Side-chain swaps in an antibody Fv against an Anaeromyxobacter immunity repressor

The binder covers a patch of helices and connecting loops on the immunity repressor protein from Anaeromyxobacter, a surface mixing small and hydrophobic side chains with acidic and basic ones. Every structure and every change in binding described here is computed, not measured.

Target, possibly a single domain of the protein: MATKTKTQRDPRREELRRLGERVREHRRGRGMTQEALAEALDLSVAYVSLIERGGRNPPYTTVVAIARALGIPATRIVAED

Starting antibody Fv: VH: EVQLQESGTELVKPGASVKISCKASGYTFTDYGMHWVKQRPEQGLEWIGYIFPFDDEIKYNEKFKVKATLTADQSSSTAYMQLNSLTSEDSAVYFCKRGTHFFTPFDYWGQGTTLTVSS VL: DIELTQSPSSLSASLGGKVTITCKASQDVRNYVGWYQHKPGKGPRLLIHYASNLAPGIPSRFRGSGSGRDYSFSISNLEGGDIATYYCLQRGGKYTFGGGTKLEIK

Backbone model:
């Protein structure tokens, strides 16, 4: 178990963490499981989980598809609050 | 541009095995799944199965669970399908197809691999 | 596994006409239905997704509709280039193709 102090300050890693948090928040707000989202995206559950935890930078086409599956504009996922 | 290049036409004898490849380019191979589809003129299109190369999650059509083995090699961006114990019923065109998002699908297929099983 | 019963298995129609193809699923597939065109020597081409949405670059003379277990697909203003076999596909759980409909135009 490693402390990620240096990586937590990495601008790209922080950006991915925030993107993942927004995906999780909106998915949960819809009452949708990670499994249901993965099915809609033709992805594995593990891959969806990784996106939500900020461990993967999904291609923009996947971000758009997530937004459509959640019934929101893509800007709700990619934009800063 | 996304491209899926399949291995060439195969002529094989009954009882043999064959391994069909699908080399992907133009996208990140581990960000999408790969499906395999069988096409025969009288039986149409049949879904064989799916592999997600990132974590090797595999799902099979139960009809093909014994017949087909799906694998993926991240280092070469290539998906494979091995067909075992070939019979004339396995003569078909086999397509690889990149996974598509249900709501905004970008649909990419390989060119097809024609397999002929004859004595 | 989910079954799709596609009807009819073949059609013959006139240029400029209209045809309708149906698919019935063995259970509710929540509009996770697509329609494909397949011509010999080419890969299948997606026409309709999510039961009724046109795929990119597909003209509006192609239409899809339906919900639950019952889905329809139509082609209006038939052209010679529409000669093909058409398939429904469900992805409400694993993939299943319908049996296909061969379209001929006279």
């Amino acid at each position: 178990m490693a402390t990620k102090t240096k990586t937590q300050r990495d601008p790209r890693r922080e950006e991915l963490r925030r993107l993942g948090e927004r995906v999780r928040e909106h998915r949960r707000g819809r009452g949708m499981t990670q499994e249901a989202l993965a099915e809609a995206l033709d992805l594995s559950v593990a891959y969806v989980s990784l996106i939500e935890r900020g461990g993967r930078n999904p291609p923009y086409t996947t971000v758009v598809a997530i937004a459509r599956a959640l019934g929101i504009p893509a800007t709700r996922i990619v934009a800063e609050d | 541009e996304v491209q899926l290049q399949e291995s060439g036409t195969e002529l094989v004898k009954p009882g043999a095995s064959v391994k069909i490849s699908c080399k992907a380019s133009g996208y990140t191979f581990t960000d999408y799944g790969m499906h395999w589809v069988k096409q025969r003129p009288e039986q149409g299109l049949e879904w064989i199965g799916y592999i997600f190369p990132f974590d090797d999650e595999i799902k099979y059509n139960e009809k093909f669970k014994v017949k087909a083995t799906l694998t993926a090699d991240q280092s070469s961006s290539t998906a494979y399908m091995q067909l075992n114990s070939l019979t004339s019923e396995d003569s078909a065109v086999y397509f690889c197809k990149r996974g598509t998002h249900f709501f905004t699908p970008f649909d990419y297929w390989g060119q097809g691999t024609t397999l002929t099983v004859s004595s | 596994d989910i079954e799709l019963t596609q009807s009819p298995s073949s059609l013959s129609a006139s240029l400029g006409g209209k045809v309708t193809i149906t698919c019935k699923a063995s259970q509710d597939v929540r509009n996770y239905v697509g329609w494909y065109q397949h011509k010999p020597g080419k890969g299948p081409r997606l026409l309709i997704h999510y039961a009724s949405n046109l795929a990119p670059g597909i003209p509006s003379r192609f239409r899809g509709s339906g919900s639950g277990r019952d889905y329809s697909f139509s082609i209006s203003n038939l052209e010679g280039g529409d000669i093909a076999t058409y398939y429904c596909l469900q992805r409400g759980g694993k993939y299943t193709f319908g049996g296909g409909t061969k379209l001929e135009i006279k």

Numbering is sequential along each chain. Each candidate is built on the running best, initially the starting Fv, and compared with it.

What the heavy-chain F52L + light-chain R91H variant does to predicted binding is reduce it. F52, in CDR-H2, lies against target L43, S44 and Y47, while R91, in CDR-L3, hydrogen-bonds to the backbone of target A40. Leucine offers less flat surface and histidine less reach, but the variant cannot be placed reliably, and either swap could be responsible.

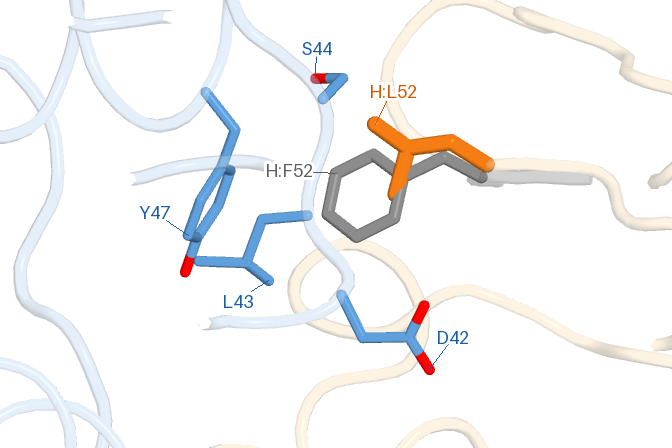
Heavy-chain F52L, laid onto the earlier pose near target D42, L43, S44 and Y47, with the old side chain gray, the new one orange and target residues blue. Only one of the repeated predictions is pictured each time, with dashes for its possible hydrogen bonds; the discussion ignores those that don't recur across predictions.

In terms of predicted binding, heavy-chain F52H is a long step backward from the running best. No dependable pose emerges. Histidine keeps a ring, but a smaller, more polar one, which probably makes a poor partner for target L43 and Y47.

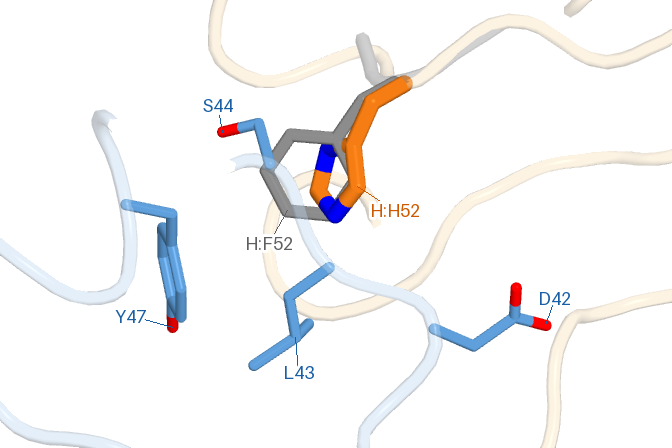
Heavy-chain F52H, overlaid on the earlier pose with target D42, L43, S44 and Y47.

Where heavy-chain Y32D is made, modelled affinity drops steeply. This CDR-H1 tyrosine rests on target P59 and hydrogen-bonds to T61. The variant's placement is uncertain, but aspartate has no ring to cover the proline and is likely too short to reach the threonine.

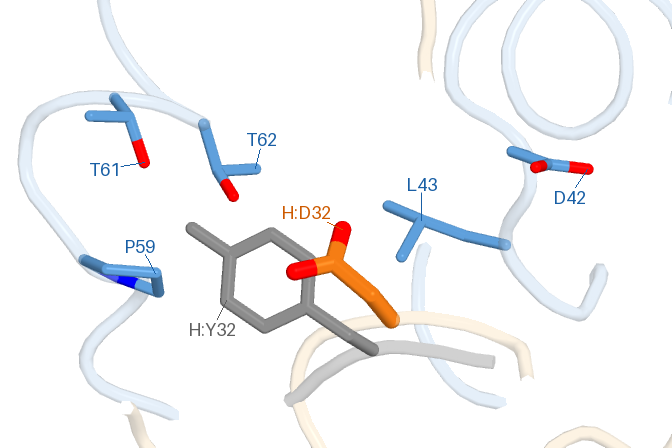
Heavy-chain Y32D, overlaid on the earlier pose near target P59, T61 and T62.

Carrying heavy-chain G99D, the binder is predicted to underperform the running best by a wide margin, with no trustworthy pose. G99, in CDR-H3, only grazes target D42. An aspartate here plausibly adds bulk where there is little room, and sets one negative charge beside another.

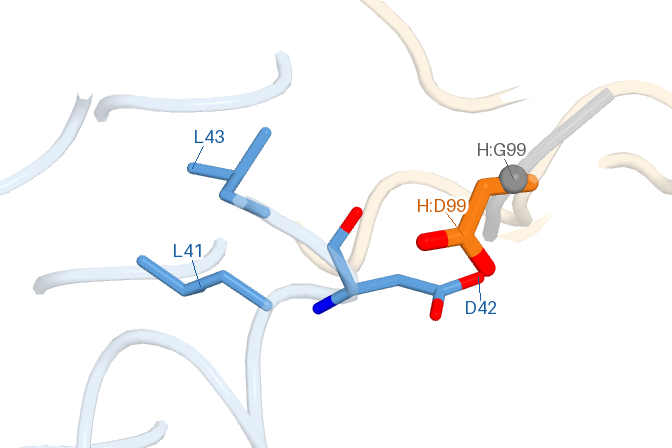
Heavy-chain G99D, overlaid on the earlier pose with target L41, D42 and L43.

When introduced together, heavy-chain T30N+Y32M severely impair computed binding. In CDR-H1, T30 hydrogen-bonds to target R56, and Y32 engages P59 and T61. Methionine has neither tyrosine's ring nor its hydroxyl, but with both positions altered and the pose unresolved, this candidate alone cannot assign the loss.

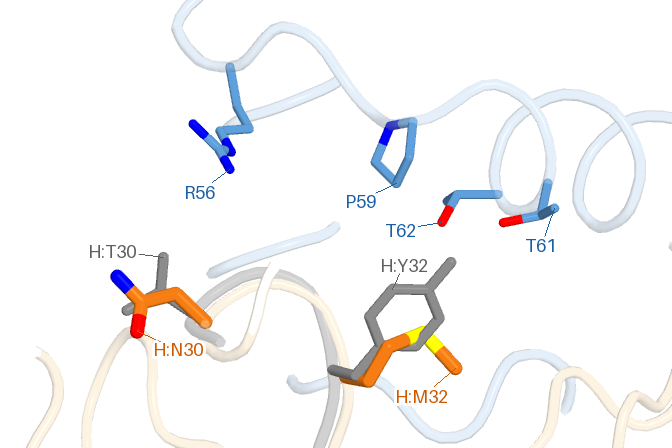
Heavy-chain T30N+Y32M with target R56, P59, T61 and T62.

Heavy-chain T30N by itself seems, in the model, to leave affinity intact. The hydrogen bond to target R56 fades to a glancing contact, so that bond appears dispensable. This points to Y32M as the likely source of the preceding loss. The starting Fv remains the running best.

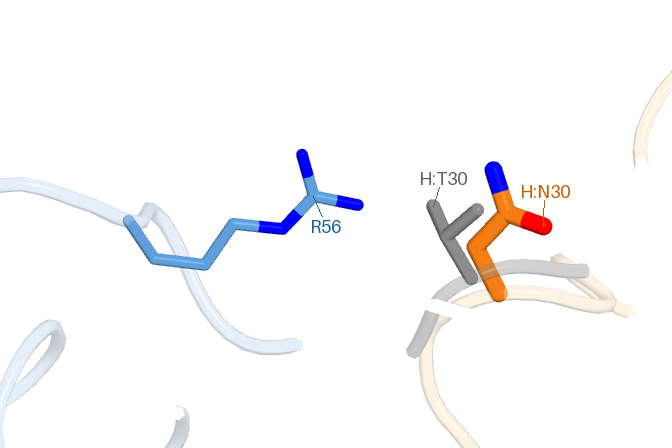
Heavy-chain T30N beside target R56.

What light-chain G93L does to predicted binding is improve it. The CDR-L3 glycine scarcely reaches target E39, whereas leucine lies against it and makes a hydrogen bond to it through the backbone. Glutamate has a nonpolar stem beneath its charged tip, and covering that stem may explain the gain, even though heavy-chain Y50 loses its packing against target D42. G93L is carried forward.

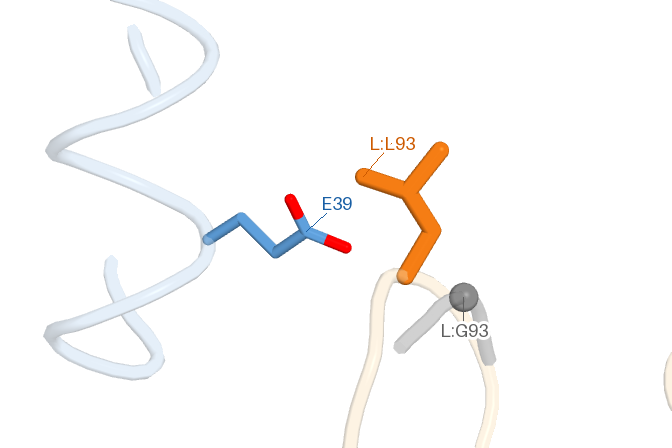
Light-chain G93L beside target E39.

In terms of predicted binding, heavy-chain F102I is a large improvement over the running best. Both residues, in CDR-H3, sit against target A40 and share a backbone-to-backbone hydrogen bond with it, so the local contacts do not explain the gain.

The differences lie elsewhere. Light-chain Y32 now meets target A40, light-chain R91 bonds to the backbone of E39, and heavy-chain Y50 settles back against D42. Meanwhile, heavy-chain D31 stops packing against target Y47, and heavy-chain H101 loses its bond to the L41 backbone. The more compact isoleucine may let the light chain move closer. F102I joins G93L in the running best.

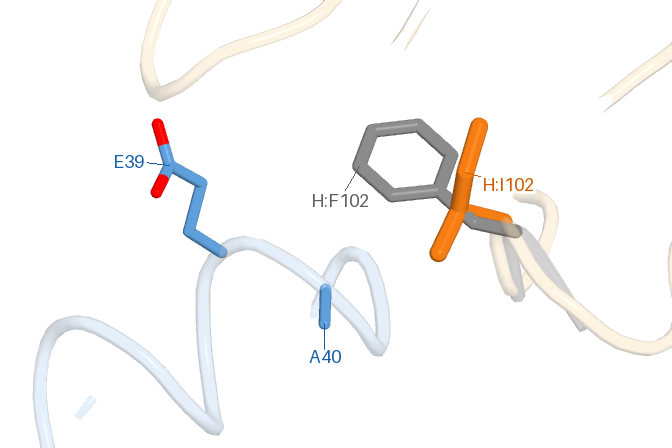
Heavy-chain F102I with target E39 and A40.

Where heavy-chain D31G is made, expected affinity falls sharply and the model finds no convincing pose. D31, in CDR-H1, forms a salt bridge with target R56, hydrogen-bonds to Y47 and leans on P59. Glycine has no side chain to do this work and may also loosen the loop.

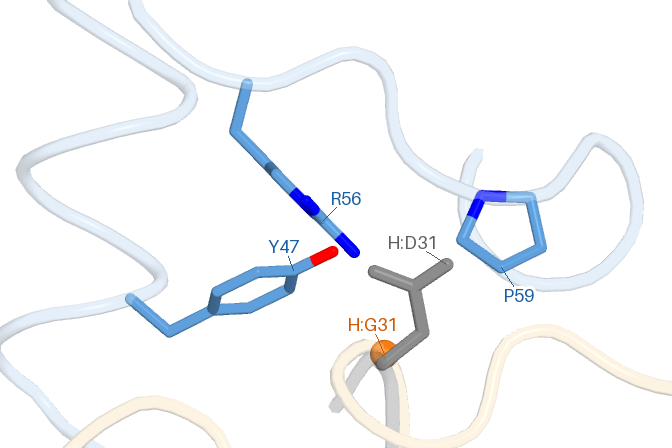
Heavy-chain D31G with target Y47, R56 and P59.

With light-chain Y32L, the binder is predicted to underperform the running best. This CDR-L1 tyrosine spans target E39 and A40, while leucine keeps only E39. Heavy-chain D31 regains its packing against target Y47, apparently without compensating. The broad ring seems better suited to covering adjacent residues on this helix.

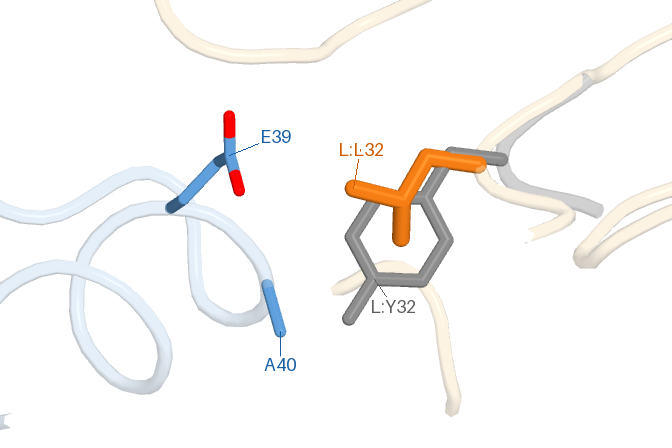
Light-chain Y32L with target E39 and A40.

When introduced into the running best, heavy-chain D31Y+F52L greatly impair modelled binding and leave the pose in doubt. Tyrosine cannot replace the salt bridge from D31 to target R56, and leucine removes the ring that meets L43, S44 and Y47. Both positions border target Y47, and their separate effects cannot be told apart.

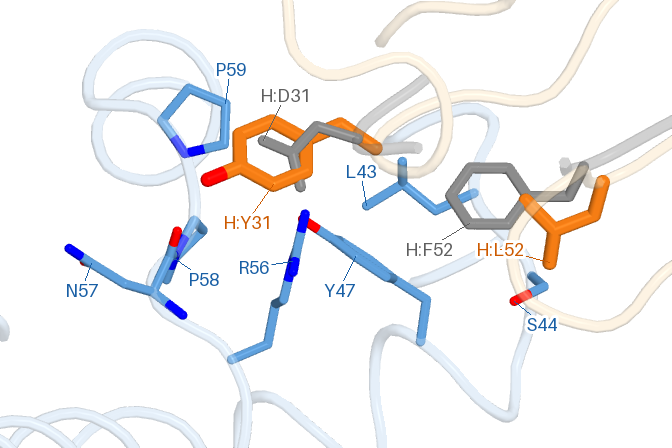
Heavy-chain D31Y+F52L, overlaid on the earlier pose near target L43, S44, Y47, R56 and P59.

Heavy-chain F52G seems to diminish predicted affinity drastically. No reliable complex is found, and removing the side chain presumably leaves a hollow over target L43, S44 and Y47. Together with the histidine result, this suggests that the position needs a large nonpolar face.

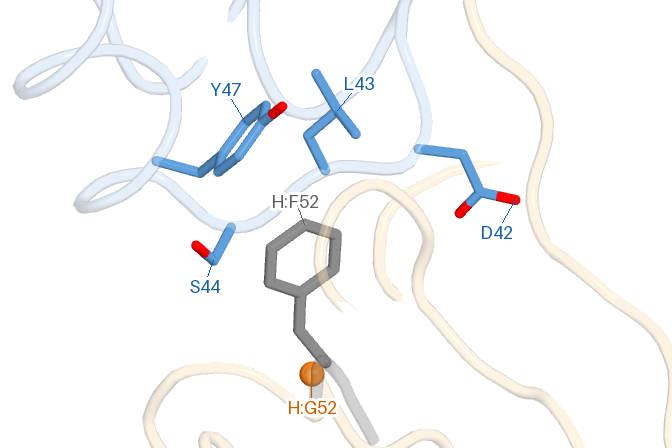
Heavy-chain F52G, overlaid on the earlier pose with target D42, L43, S44 and Y47.

What heavy-chain G99S does to computed binding is reduce it heavily, again without a settled pose. Serine is small and neutral, so charge repulsion with target D42 cannot account for both swaps at this position. More likely there is no room for a side chain, or CDR-H3 needs a backbone shape that glycine adopts most easily.

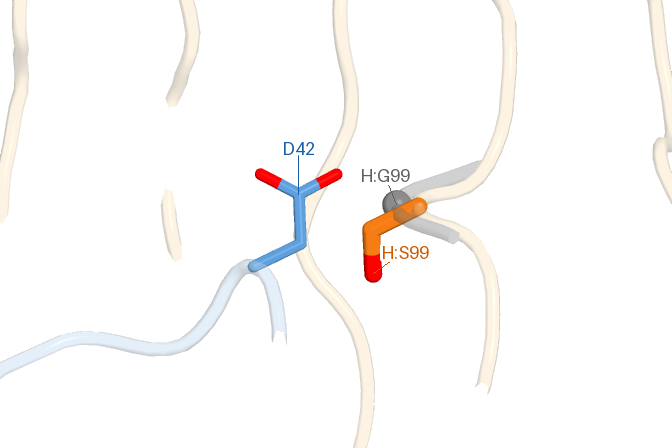
Heavy-chain G99S, overlaid on the earlier pose beside target D42.

In terms of predicted binding, light-chain Y95H is neither a gain nor a loss. The CDR-L3 tyrosine hydrogen-bonds to target D42, which the shorter histidine only brushes. Heavy-chain H35, Y50 and T100 also bond to D42, perhaps making this contact redundant. The running best keeps its tyrosine.

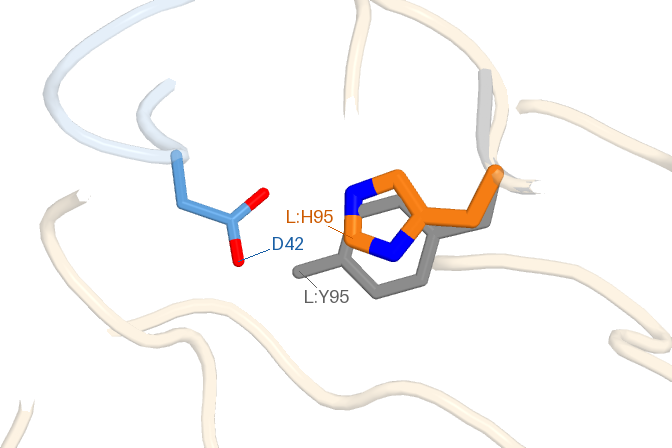
Light-chain Y95H beside target D42.

Where heavy-chain F54I + light-chain L93F are made, modelled affinity plunges. F54, in CDR-H2, covers target Y47, L50 and R56, while L93 fits against E39. Branching close to the backbone at the former, or a bulky ring at the latter, could spoil the fit. With no credible pose, the cause stays open.

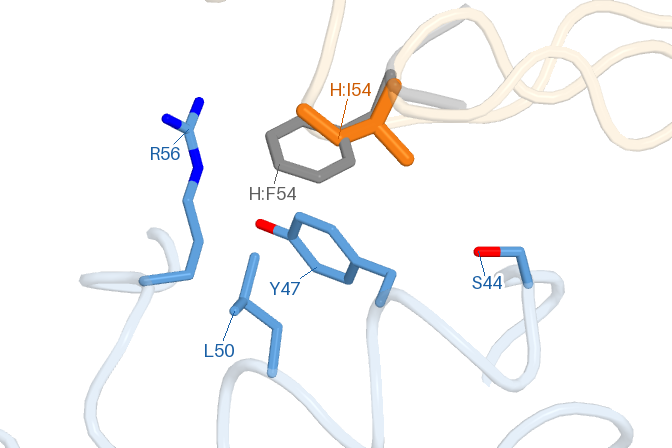
Heavy-chain F54I, overlaid on the earlier pose with target S44, Y47, L50 and R56.

Bearing heavy-chain G33L, the binder is predicted to fall far short of the running best. The CDR-H1 glycine has only a faint contact with target D42. Leucine presses against D42 and L43, while light-chain R91 gains a salt bridge to D42 and light-chain Y95 packs against it.

However, heavy-chain Y50 loses both its packing on D42 and its bond to that residue's backbone, and heavy-chain F52 comes away from L43. The leucine appears to wedge CDR-H2 off the target loop, so the new contacts may cost more than they return.

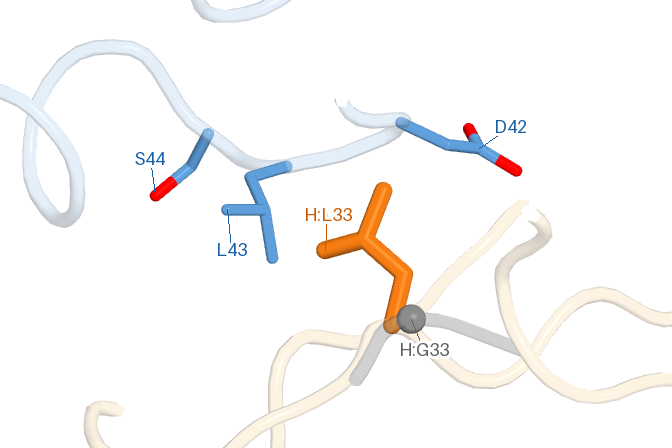
Heavy-chain G33L with target D42, L43 and S44.

When introduced together, heavy-chain F54L+T104I improve predicted binding. L54 keeps target Y47 and R56 but lets go of L50. In CDR-H3, T104 meets only target R68, whereas isoleucine also reaches V64 and A65, a nonpolar helix face that suits it. Heavy-chain D31 recovers its packing on target Y47 and H101 its bond to the L41 backbone, while light-chain R91 loses its bonds to the E39 and A40 backbones. The wider hydrophobic contact is a plausible reason for the gain, but neither swap is tested alone. Both are carried forward.

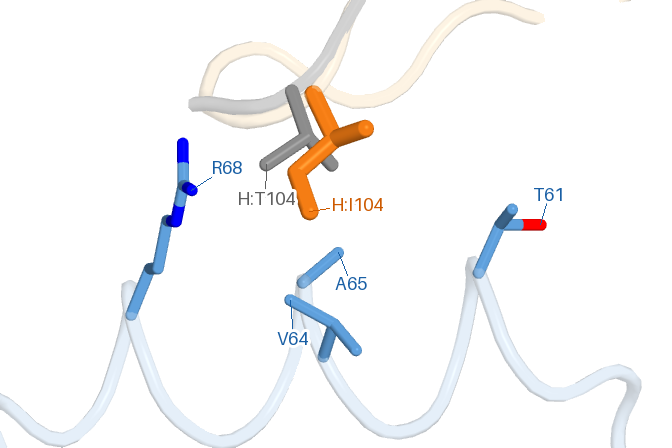
Heavy-chain T104I with target T61, V64, A65 and R68.

The overall best design combines light-chain G93L with heavy-chain F54L+F102I+T104I. It is predicted to bind far better than the starting Fv, and its interface is modelled with confidence.

Final Fv: VH: EVQLQESGTELVKPGASVKISCKASGYTFTDYGMHWVKQRPEQGLEWIGYIFPLDDEIKYNEKFKVKATLTADQSSSTAYMQLNSLTSEDSAVYFCKRGTHIFIPFDYWGQGTTLTVSS VL: DIELTQSPSSLSASLGGKVTITCKASQDVRNYVGWYQHKPGKGPRLLIHYASNLAPGIPSRFRGSGSGRDYSFSISNLEGGDIATYYCLQRGLKYTFGGGTKLEIK

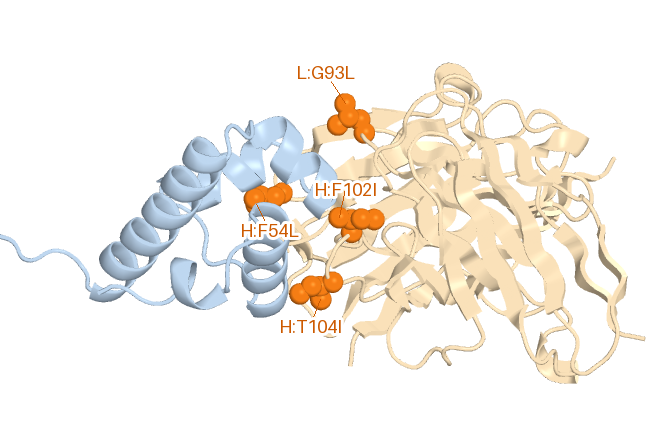
The whole final complex, with the target pale blue, the binder pale orange and side chains that differ from the start as orange spheres.

Against this target, the predictions favor a conserved heavy-chain core: acidic D31 facing target R56 and Y47, the ring and hydroxyl of Y32 at P59 and T61, and the nonpolar ring of F52 over L43, S44 and Y47. Target D42 is held by heavy-chain H35, Y50 and the T100 backbone, and H101 sits against L41, T62 and A65, though these binder positions are untested.

Around that core, the predictions favor well-fitted hydrophobic side chains. Light-chain L93 and aromatic Y32, with heavy-chain I102, cover target E39 and A40. Heavy-chain I104 lies along V64, A65 and R68, and L54 against Y47 and R56, with support only as a pair. The side-chain hydrogen bonds from heavy-chain T30 and light-chain Y95 appear negotiable.

The predictions argue against stripping the charge from heavy-chain D31, shrinking heavy-chain F52 or making it polar, and removing the ring from Y32 in either chain. They also favor keeping heavy-chain G33 and G99: the space beside target D42 may look vacant, but every side chain tried at these glycines sharply lowers computed binding.